# Minibinder variants against MsrA

The target is peptide methionine sulfoxide reductase MsrA from Bacillales.

Target sequence: MFQGYQTVEDMIKKYNPQAETVETATFGMGCFWGPEAMFGSMQGVLRTRVGFAGGTSPKPTYRHMGDHTETVEIDFDPTIISYEEILRKFWQNHYPNRGNYKGRQYISMLRYRSGQQKEAIKKVRKEMERNLGEAIETEIAEYENFTMADERHQKYYLKRYPNTLQQLQDLFPKPELLIDSTFAARLNGFVKGYGKLRLLKNEIALWNIDVEDREVLLNKLETIKW

Starting binder: MSEKILEEFLEIAKEAIEEDDEDAYDDVIHFLMDEMGTKEELKEFKFMFENGISEEDIFKMLRDRLKDDRDVSDKRIERFFEFLRPFFREVLDE

Here is the predicted structure of the unmutated complex.
Amino acid sequence: MFQGYQTVEDMIKKYNPQAETVETATFGMGCFWGPEAMFGSMQGVLRTRVGFAGGTSPKPTYRHMGDHTETVEIDFDPTIISYEEILRKFWQNHYPNRGNYKGRQYISMLRYRSGQQKEAIKKVRKEMERNLGEAIETEIAEYENFTMADERHQKYYLKRYPNTLQQLQDLFPKPELLIDSTFAARLNGFVKGYGKLRLLKNEIALWNIDVEDREVLLNKLETIKW
Amino acid sequence: MSEKILEEFLEIAKEAIEEDDEDAYDDVIHFLMDEMGTKEELKEFKFMFENGISEEDIFKMLRDRLKDDRDVSDKRIERFFEFLRPFFREVLDE
Repeated sequence: MFQGYQTVEDMIKKYNPQAETVETATFGMGCFWGPEAMFGSMQGVLRTRVGFAGGTSPKPTYRHMGDHTETVEIDFDPTIISYEEILRKFWQNHYPNRGNYKGRQYISMLRYRSGQQKEAIKKVRKEMERNLGEAIETEIAEYENFTMADERHQKYYLKRYPNTLQQLQDLFPKPELLIDSTFAARLNGFVKGYGKLRLLKNEIALWNIDVEDREVLLNKLETIKW
Repeated sequence: MSEKILEEFLEIAKEAIEEDDEDAYDDVIHFLMDEMGTKEELKEFKFMFENGISEEDIFKMLRDRLKDDRDVSDKRIERFFEFLRPFFREVLDE
């Protein structure tokens, strides 16, 4: 059902907070489903996506990822949450020195996208090594590329609630709109046990989108059935 | 916590067993890796595996959730466990 003129760009701006500056973090910390949910719950995170990076084989897929690593990318507003805060969350929420089950699939990995990120990594790693009590074996290198995993992997935990997904279709009628949605990132975290709906309501009330669009999101959150 | 995780595991496993396909079984391994991401979670899992719920208990729980004939369900669960055993051996050795 088509209701008018709206472009994908118009729909993206309608329901997603906008930031003057957007920074991207790229990392692996084991299976990418949980970390996407956890980071998606955090204020200042705008978008999440999961995929493959860090290897050399061409065109990795979930079934044939070669020497790549399961990787999360997040876009965030650095005026709300810093890359250093993201790094602390990263290292506090996985064991970076785990074994090589399935080769490189589940390794701890950071791919920095700037000199500033590289320096932040050095600083926070030293802090975290004191906390862990052993040297951190996270593989650290410069970002090269990222290959998106199939749609079914994006917002995996949210997608286990088909009634909820149905209720979101009027807001996100195409898969890419759901995948790139801040609202879906927050809900993905919520269903996995991260964050609280009350805090999300407070956050949405402050998003820099049109007041009527904020009210649509707030009403959806109030009436959603799980 | 362990009860909620067990229920989630059983539902994901049930779905994979209904598909009866190694790609679907990989989703179960993927979920388990997700739940054992920290050093403390891995230790908790090892403790439960060594002292907790048995494969036979899990087998029965899965059988109760499947809609097929018992004989069909049992064969599918057996294939699923054959697929999972190498994962448990490797993870417990970490």

All structures and binding outcomes here are computed, and none rests on experimental measurement.

## 1. H30→Q + E35→Q + K39→L

Predicted affinity rises, and this variant becomes the current lead. Q30, in binder helix 2, gives up histidine's packing against target F32 but keeps the hydrogen bond to target E70 and adds one to Y106. Q35 trades a salt bridge with target K192 for a hydrogen bond to Y157. L39 still rests on target Y95 but loses the salt bridge to E134. The new hydrogen bonds may outweigh the lost charge pairs.

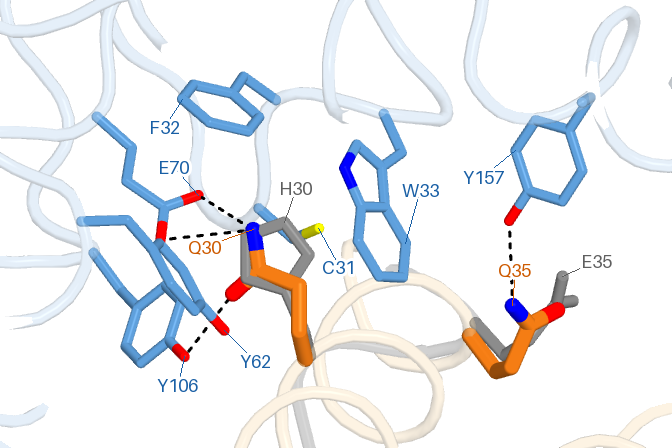
H30→Q and E35→Q near target E70, Y106 and Y157, with old side chains gray, new ones orange and target residues blue. The close-ups each come from a single predicted structure, whose polar contacts are dashed; the text counts only contacts that most of the models share.

## 2. D34→V + L39→Y + E90→Y

Computed binding goes down sharply, and no reliable complex emerges. In the lead, D34 lies against target C31 and W33 and hydrogen-bonds to Y157 and the G34 backbone. Valine cannot make those bonds, a plausible cause, although the tyrosines replace residues that pack on target Y95 and Y101.

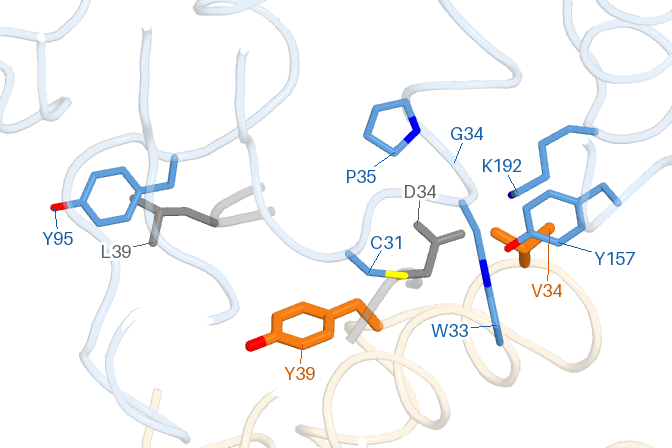
D34→V and L39→Y overlaid on the lead's pose, near target G34, Y95 and Y157.

## 3. E11→K + E15→D + D26→Y

The variant is predicted to bind far more weakly, with its placement uncertain. In helix 1, E11 grazes target R160 and E15 forms a salt bridge with it, so lysine could repel it and the shorter aspartate might not reach. Tyrosine also removes the charge that pairs D26 with target R63 and K102.

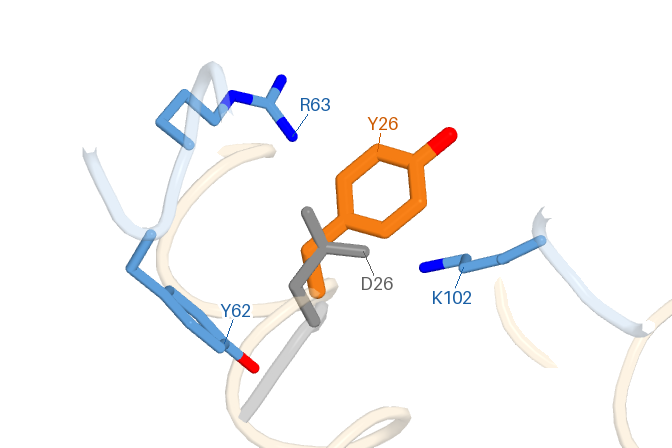
D26→Y overlaid on the lead's pose, beside target Y62, R63 and K102.

## 4. F31→M + L39→H + E90→L

Predicted affinity falls steeply. H39 and L90 still pack against target Y95 and Y101, while M31 loses phenylalanine's faint contact with target Y157. Binder D26 loses its salt bridge to target K102, and binder E8 regains one to K192. These modest shifts do not explain so large a drop.

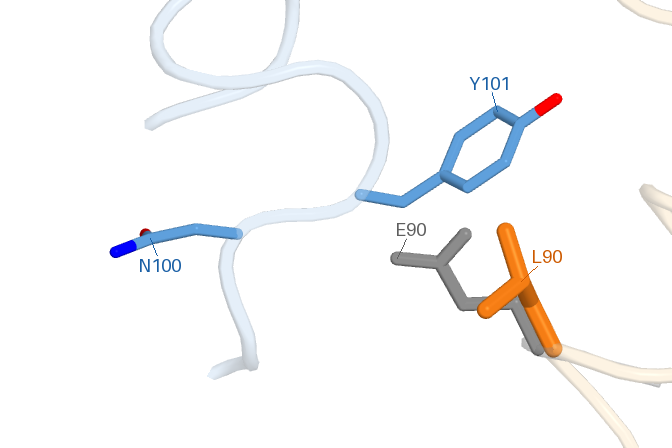
E90→L beside target N100 and Y101.

## 5. Q30→V + M33→I + G37→D

Computed binding drops a long way, leaving no dependable pose. Valine cannot reproduce Q30's hydrogen bonds to target E70 and Y106, and branched isoleucine may fit poorly where M33 meets target Y101 and Y106. Aspartate adds charge to the loop where G37's backbone bonds to target Y95 and R98.

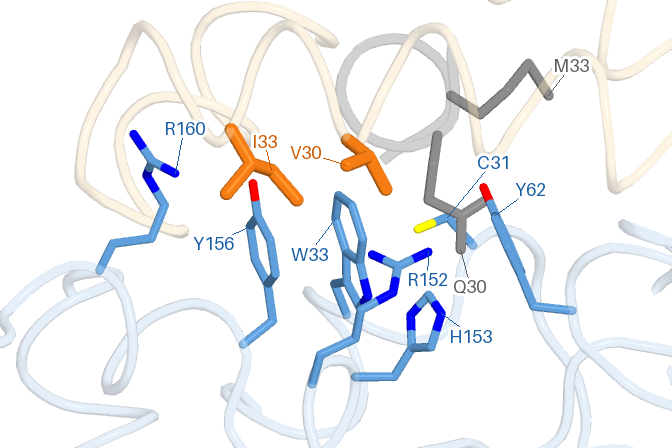
Q30→V and M33→I overlaid on the lead's pose, with target C31, W33 and Y62.

## 6. E8→W + D34→I + G37→R

This combination is predicted to bind much more weakly and cannot be placed with confidence. Isoleucine removes D34's hydrogen-bonding carboxylate, and R37 would bring a positive charge near target R98. E8 only brushes target Y157, so it has little contact to lose, though tryptophan's bulk could matter.

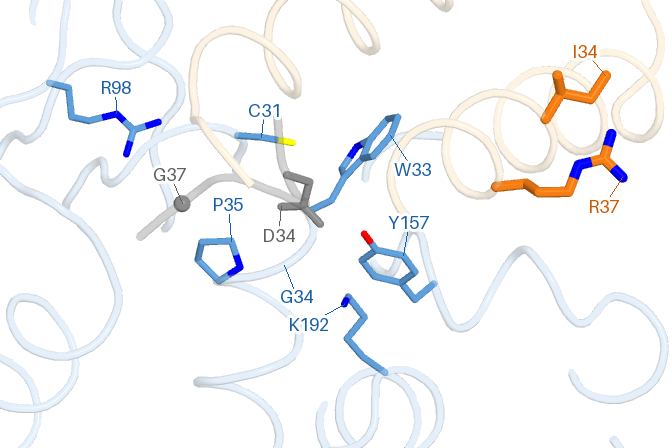
D34→I and G37→R overlaid on the lead's pose, near target G34, R98 and Y157.

## 7. Q30→F + M33→Y + D34→W

Predicted affinity falls heavily, and the binding geometry is unresolved. Large rings replace the helix 2 side chains that fit against target C31, W33, Y101 and Y106. Crowding is a likely problem, as is losing the polar groups that bond to target E70 and Y157.

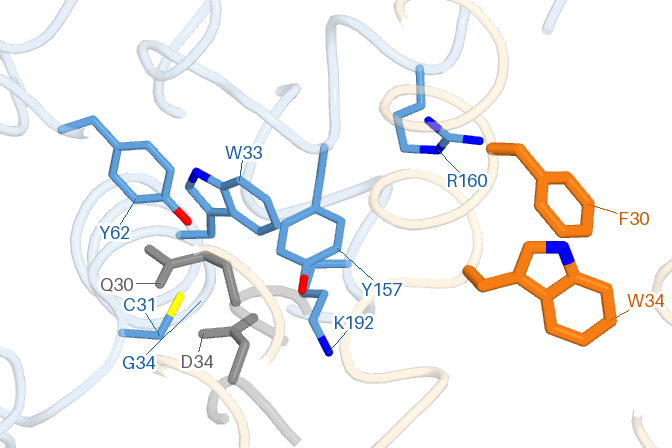
D34→W and Q30→F overlaid on the lead's pose, near target C31, W33 and Y157.

## 8. E15→R + L39→F + F87→H

Computed binding goes down substantially. R15 loses the salt bridge to target R160, as expected for like charges. F39 keeps leucine's contact with target Y95, but H87 in helix 5 only skims target Y101, and binder I29 loses that ring too. Binder D23 shifts its packing from target R63 to R152. Weaker holds on R160 and Y101 may both contribute.

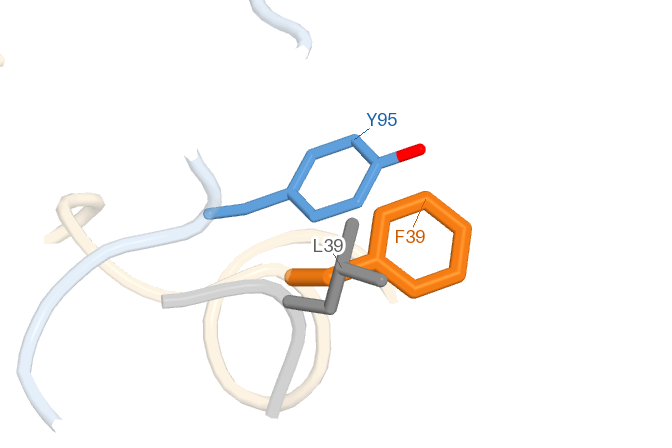
L39→F against target Y95.

## 9. E22→V + F87→N + E90→L

The binder is predicted to bind far more weakly, without a trustworthy docked structure. E22 has no lasting target contact in the lead, whereas F87 and E90 both lie against target Y101. Small, polar asparagine is probably a poor substitute for phenylalanine there.

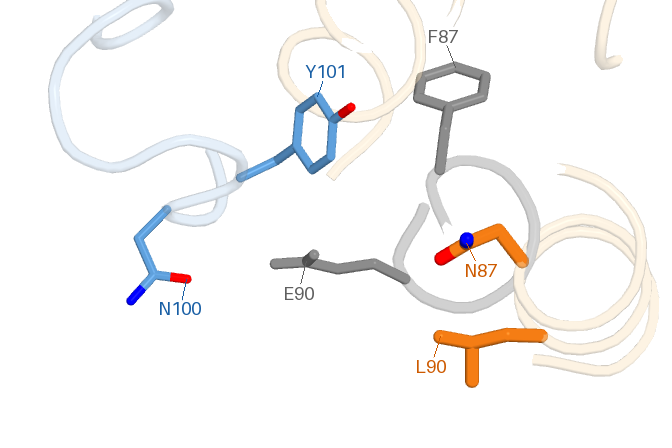
E90→L and F87→N overlaid on the lead's pose, beside target N100 and Y101.

## 10. E11→T + D34→F + M36→D

Predicted affinity falls sharply, and the binder adopts a different pose. F34 packs on target M29, G34, P35, M38 and N93, without aspartate's hydrogen bonds. D36 bonds to target Y194, whereas methionine grazed R98, and T11 has no stable partner. The shift suggests that D34 helps set the binder's position, though it does not change alone.

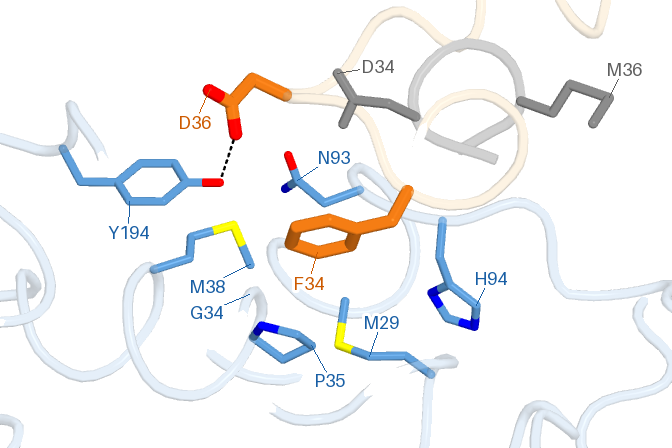
D34→F and M36→D near target P35, N93 and Y194, with the old binder overlaid on the new pose.

## 11. E11→Q + M33→R + E90→R

Computed binding goes down markedly, and no convincing complex forms. Arginine puts a charge where M33 lies against target Y101 and Y106, which may be costly to bury. E90→R reverses a charge beside target Y101, while E11→Q alters only a glancing contact with target R160.

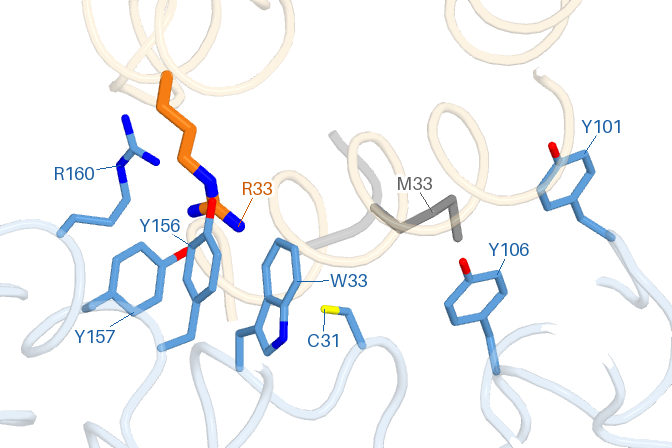
M33→R overlaid on the lead's pose, near target W33, Y101 and Y106.

## 12. F31→Y + G37→Q + L39→R

This variant is predicted to bind more tightly and takes over as the current lead. Y31 packs against target Y157, which phenylalanine only brushed. Q37 keeps glycine's backbone bonds to target Y95 and R98, packs on H94, and adds hydrogen bonds to R98 and the C31 backbone. R39 stays on target Y95 and restores the salt bridge to E134. Each mutation adds contact, so all may contribute.

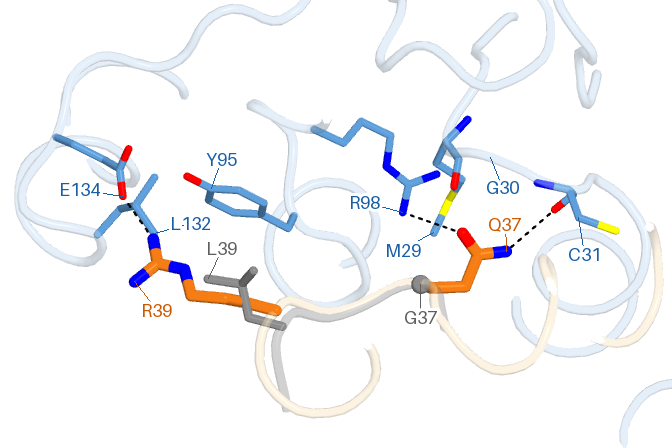
G37→Q and L39→R with target C31, Y95, R98 and E134.

## 13. Y31→L + Q37→E + F87→M

Predicted affinity falls a long way. L31 scarcely reaches target Y157, and binder Q35 loses its hydrogen bond to that tyrosine. E37 keeps the bond to the target C31 backbone but loses H94 packing and the side-chain bond to R98, settling against target G30 and P35, where a charge may be unwelcome. M87 still packs on target Y101.

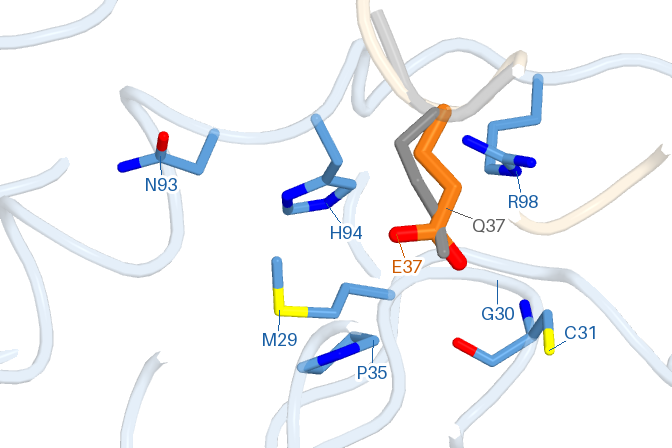
Q37→E among target G30, C31, P35, H94 and R98.

## 14. Q30→N + Q37→S + E94→D

Computed binding is essentially unchanged, and the current lead stays. N30 loses a hydrogen bond to target Y62 but keeps those to E70 and Y106. S37 retains H94 packing and the loop's backbone bonds, without glutamine's side-chain bonds. D94 drops a faint contact around target Y101. New contacts from binder E22, D26 and D27 to target Y62 and R63 may compensate.

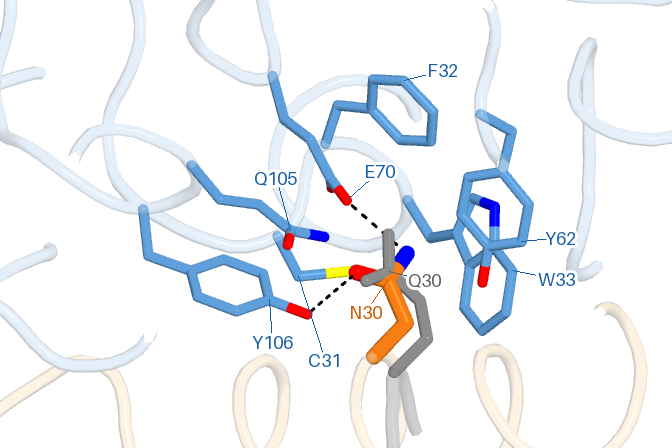
Q30→N near target W33, Y62, E70 and Y106.

## 15. E22→Q + T38→I + R39→V

The variant is predicted to bind much more weakly, and its pose is in doubt. Isoleucine removes a hydroxyl where T38 meets target N93. Valine cannot form R39's salt bridge to target E134, although an earlier lead managed without it, and may be too short to cover Y95. E22 has no regular partner to lose.

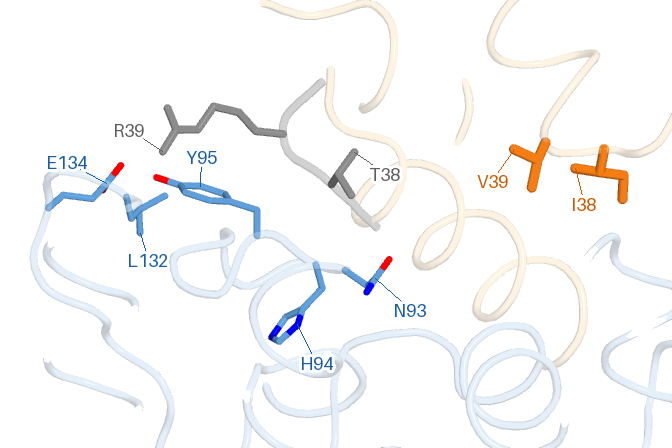
R39→V and T38→I overlaid on the lead's pose, near target N93, Y95 and E134.

## 16. D23→E + L62→V + R76→Q

Predicted affinity rises, making this the current lead. D23 paired with target R63; the longer E23 packs on Y62, R63 and R152 and forms a salt bridge with R152, despite nearby target D150. Binder D26 and D27 gain contacts with target Y62, while Q30 loses its packing there and Q37 its backbone bond to target R98. Binder positions 62 and 76 make no steady target contact, so E23 is the likeliest contributor, though it is not tested alone.

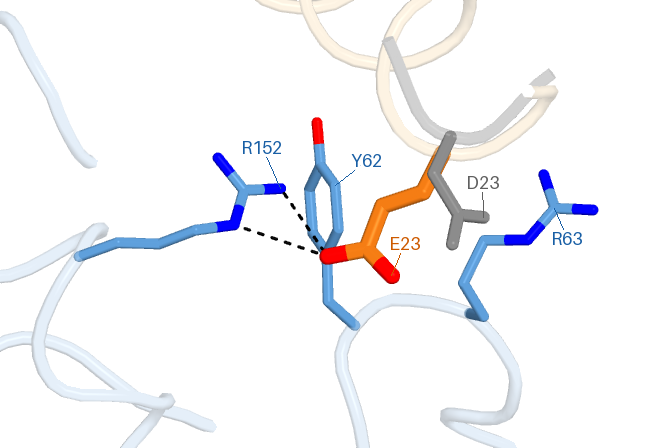
D23→E beside target Y62, R63 and R152.

## 17. D26→N + Q30→A + Q37→N

Computed binding goes down. N26 hydrogen-bonds to target K102 but loses aspartate's R63 salt bridge and Y62 contacts. A30 still touches target W33 but cannot bond to E70 or Y106. N37 switches from the target C31 backbone to that of M29 and bonds to R98. Binder D21 and E23 pair with target R63, perhaps softening the loss.

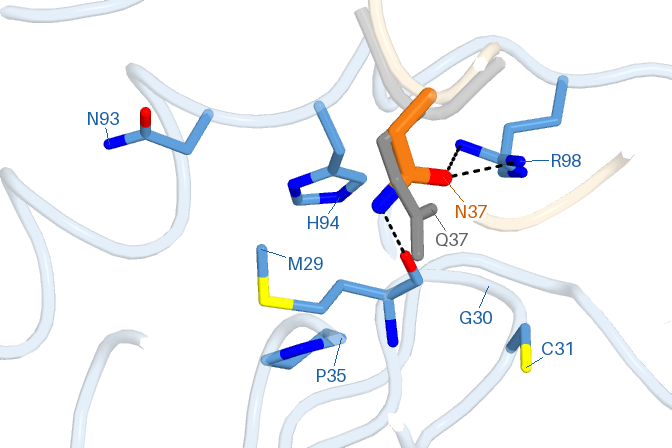
Q37→N near target M29, C31, H94 and R98.

## 18. E11→W + E23→W + R39→W

Predicted affinity falls steeply. W11 only grazes target R160, as glutamate did. W23 packs on target R63 but loses Y62 and the R152 salt bridge, and binder D26 also leaves Y62. W39 lies on target Y95 without arginine's hydrogen bond or E134 salt bridge. The added bulk apparently cannot replace these polar contacts.

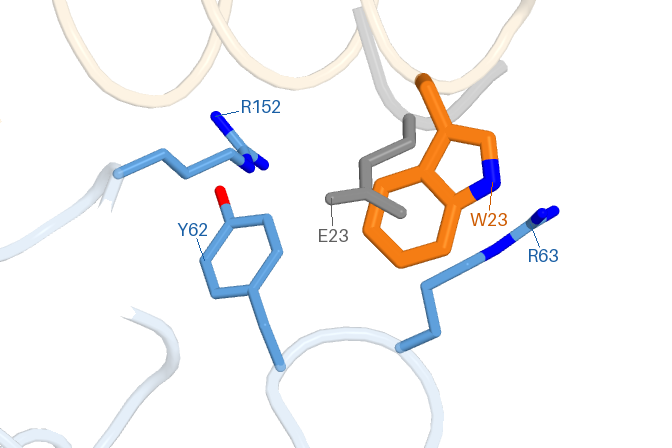
E23→W beside target Y62, R63 and R152.

## The resulting design

Variant 16 is the best overall, with a confidently modelled interface and much higher predicted affinity than the starting binder. It carries D23→E + H30→Q + F31→Y + E35→Q + G37→Q + K39→R + L62→V + R76→Q.

Final binder: MSEKILEEFLEIAKEAIEEDDEEAYDDVIQYLMDQMQTREELKEFKFMFENGISEEDIFKMVRDRLKDDRDVSDKQIERFFEFLRPFFREVLDE

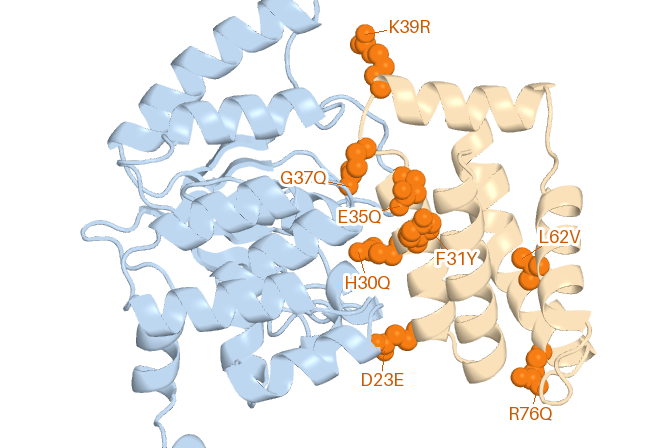
The final complex, with the target pale blue, the binder pale orange and side chains that differ from the start as orange spheres.

## What this target wants

Binder helix 2 and the following loop carry most of the interface. Because mutations always come in groups, each positional preference is an inference.

Near target C31 and W33, the predictions favor compact polar side chains: glutamine or asparagine at binder position 30 for target E70 and Y106, and aspartate at 34 for target Y157 and the G34 backbone. Binder Y31 and Q35 also suit Y157. Neutral, polar glutamine fits loop position 37, where serine appears tolerable.

Acidic binder residues are favored opposite the target's arginines: E15 for R160, E22 and D26 for R63, and E23 and D27 for R152. Binder R39 both covers target Y95 and pairs with E134. Binder I29, M33, F87 and E90 pack around target Y101.

The predictions argue against hydrophobic replacements at binder positions 30 and 34, charge at 37, positive residues facing target R160, and aromatic rings in place of salt bridges. Every variant that alters binder M33, D34, F87 or E90 is predicted to bind far more weakly, so these are best retained.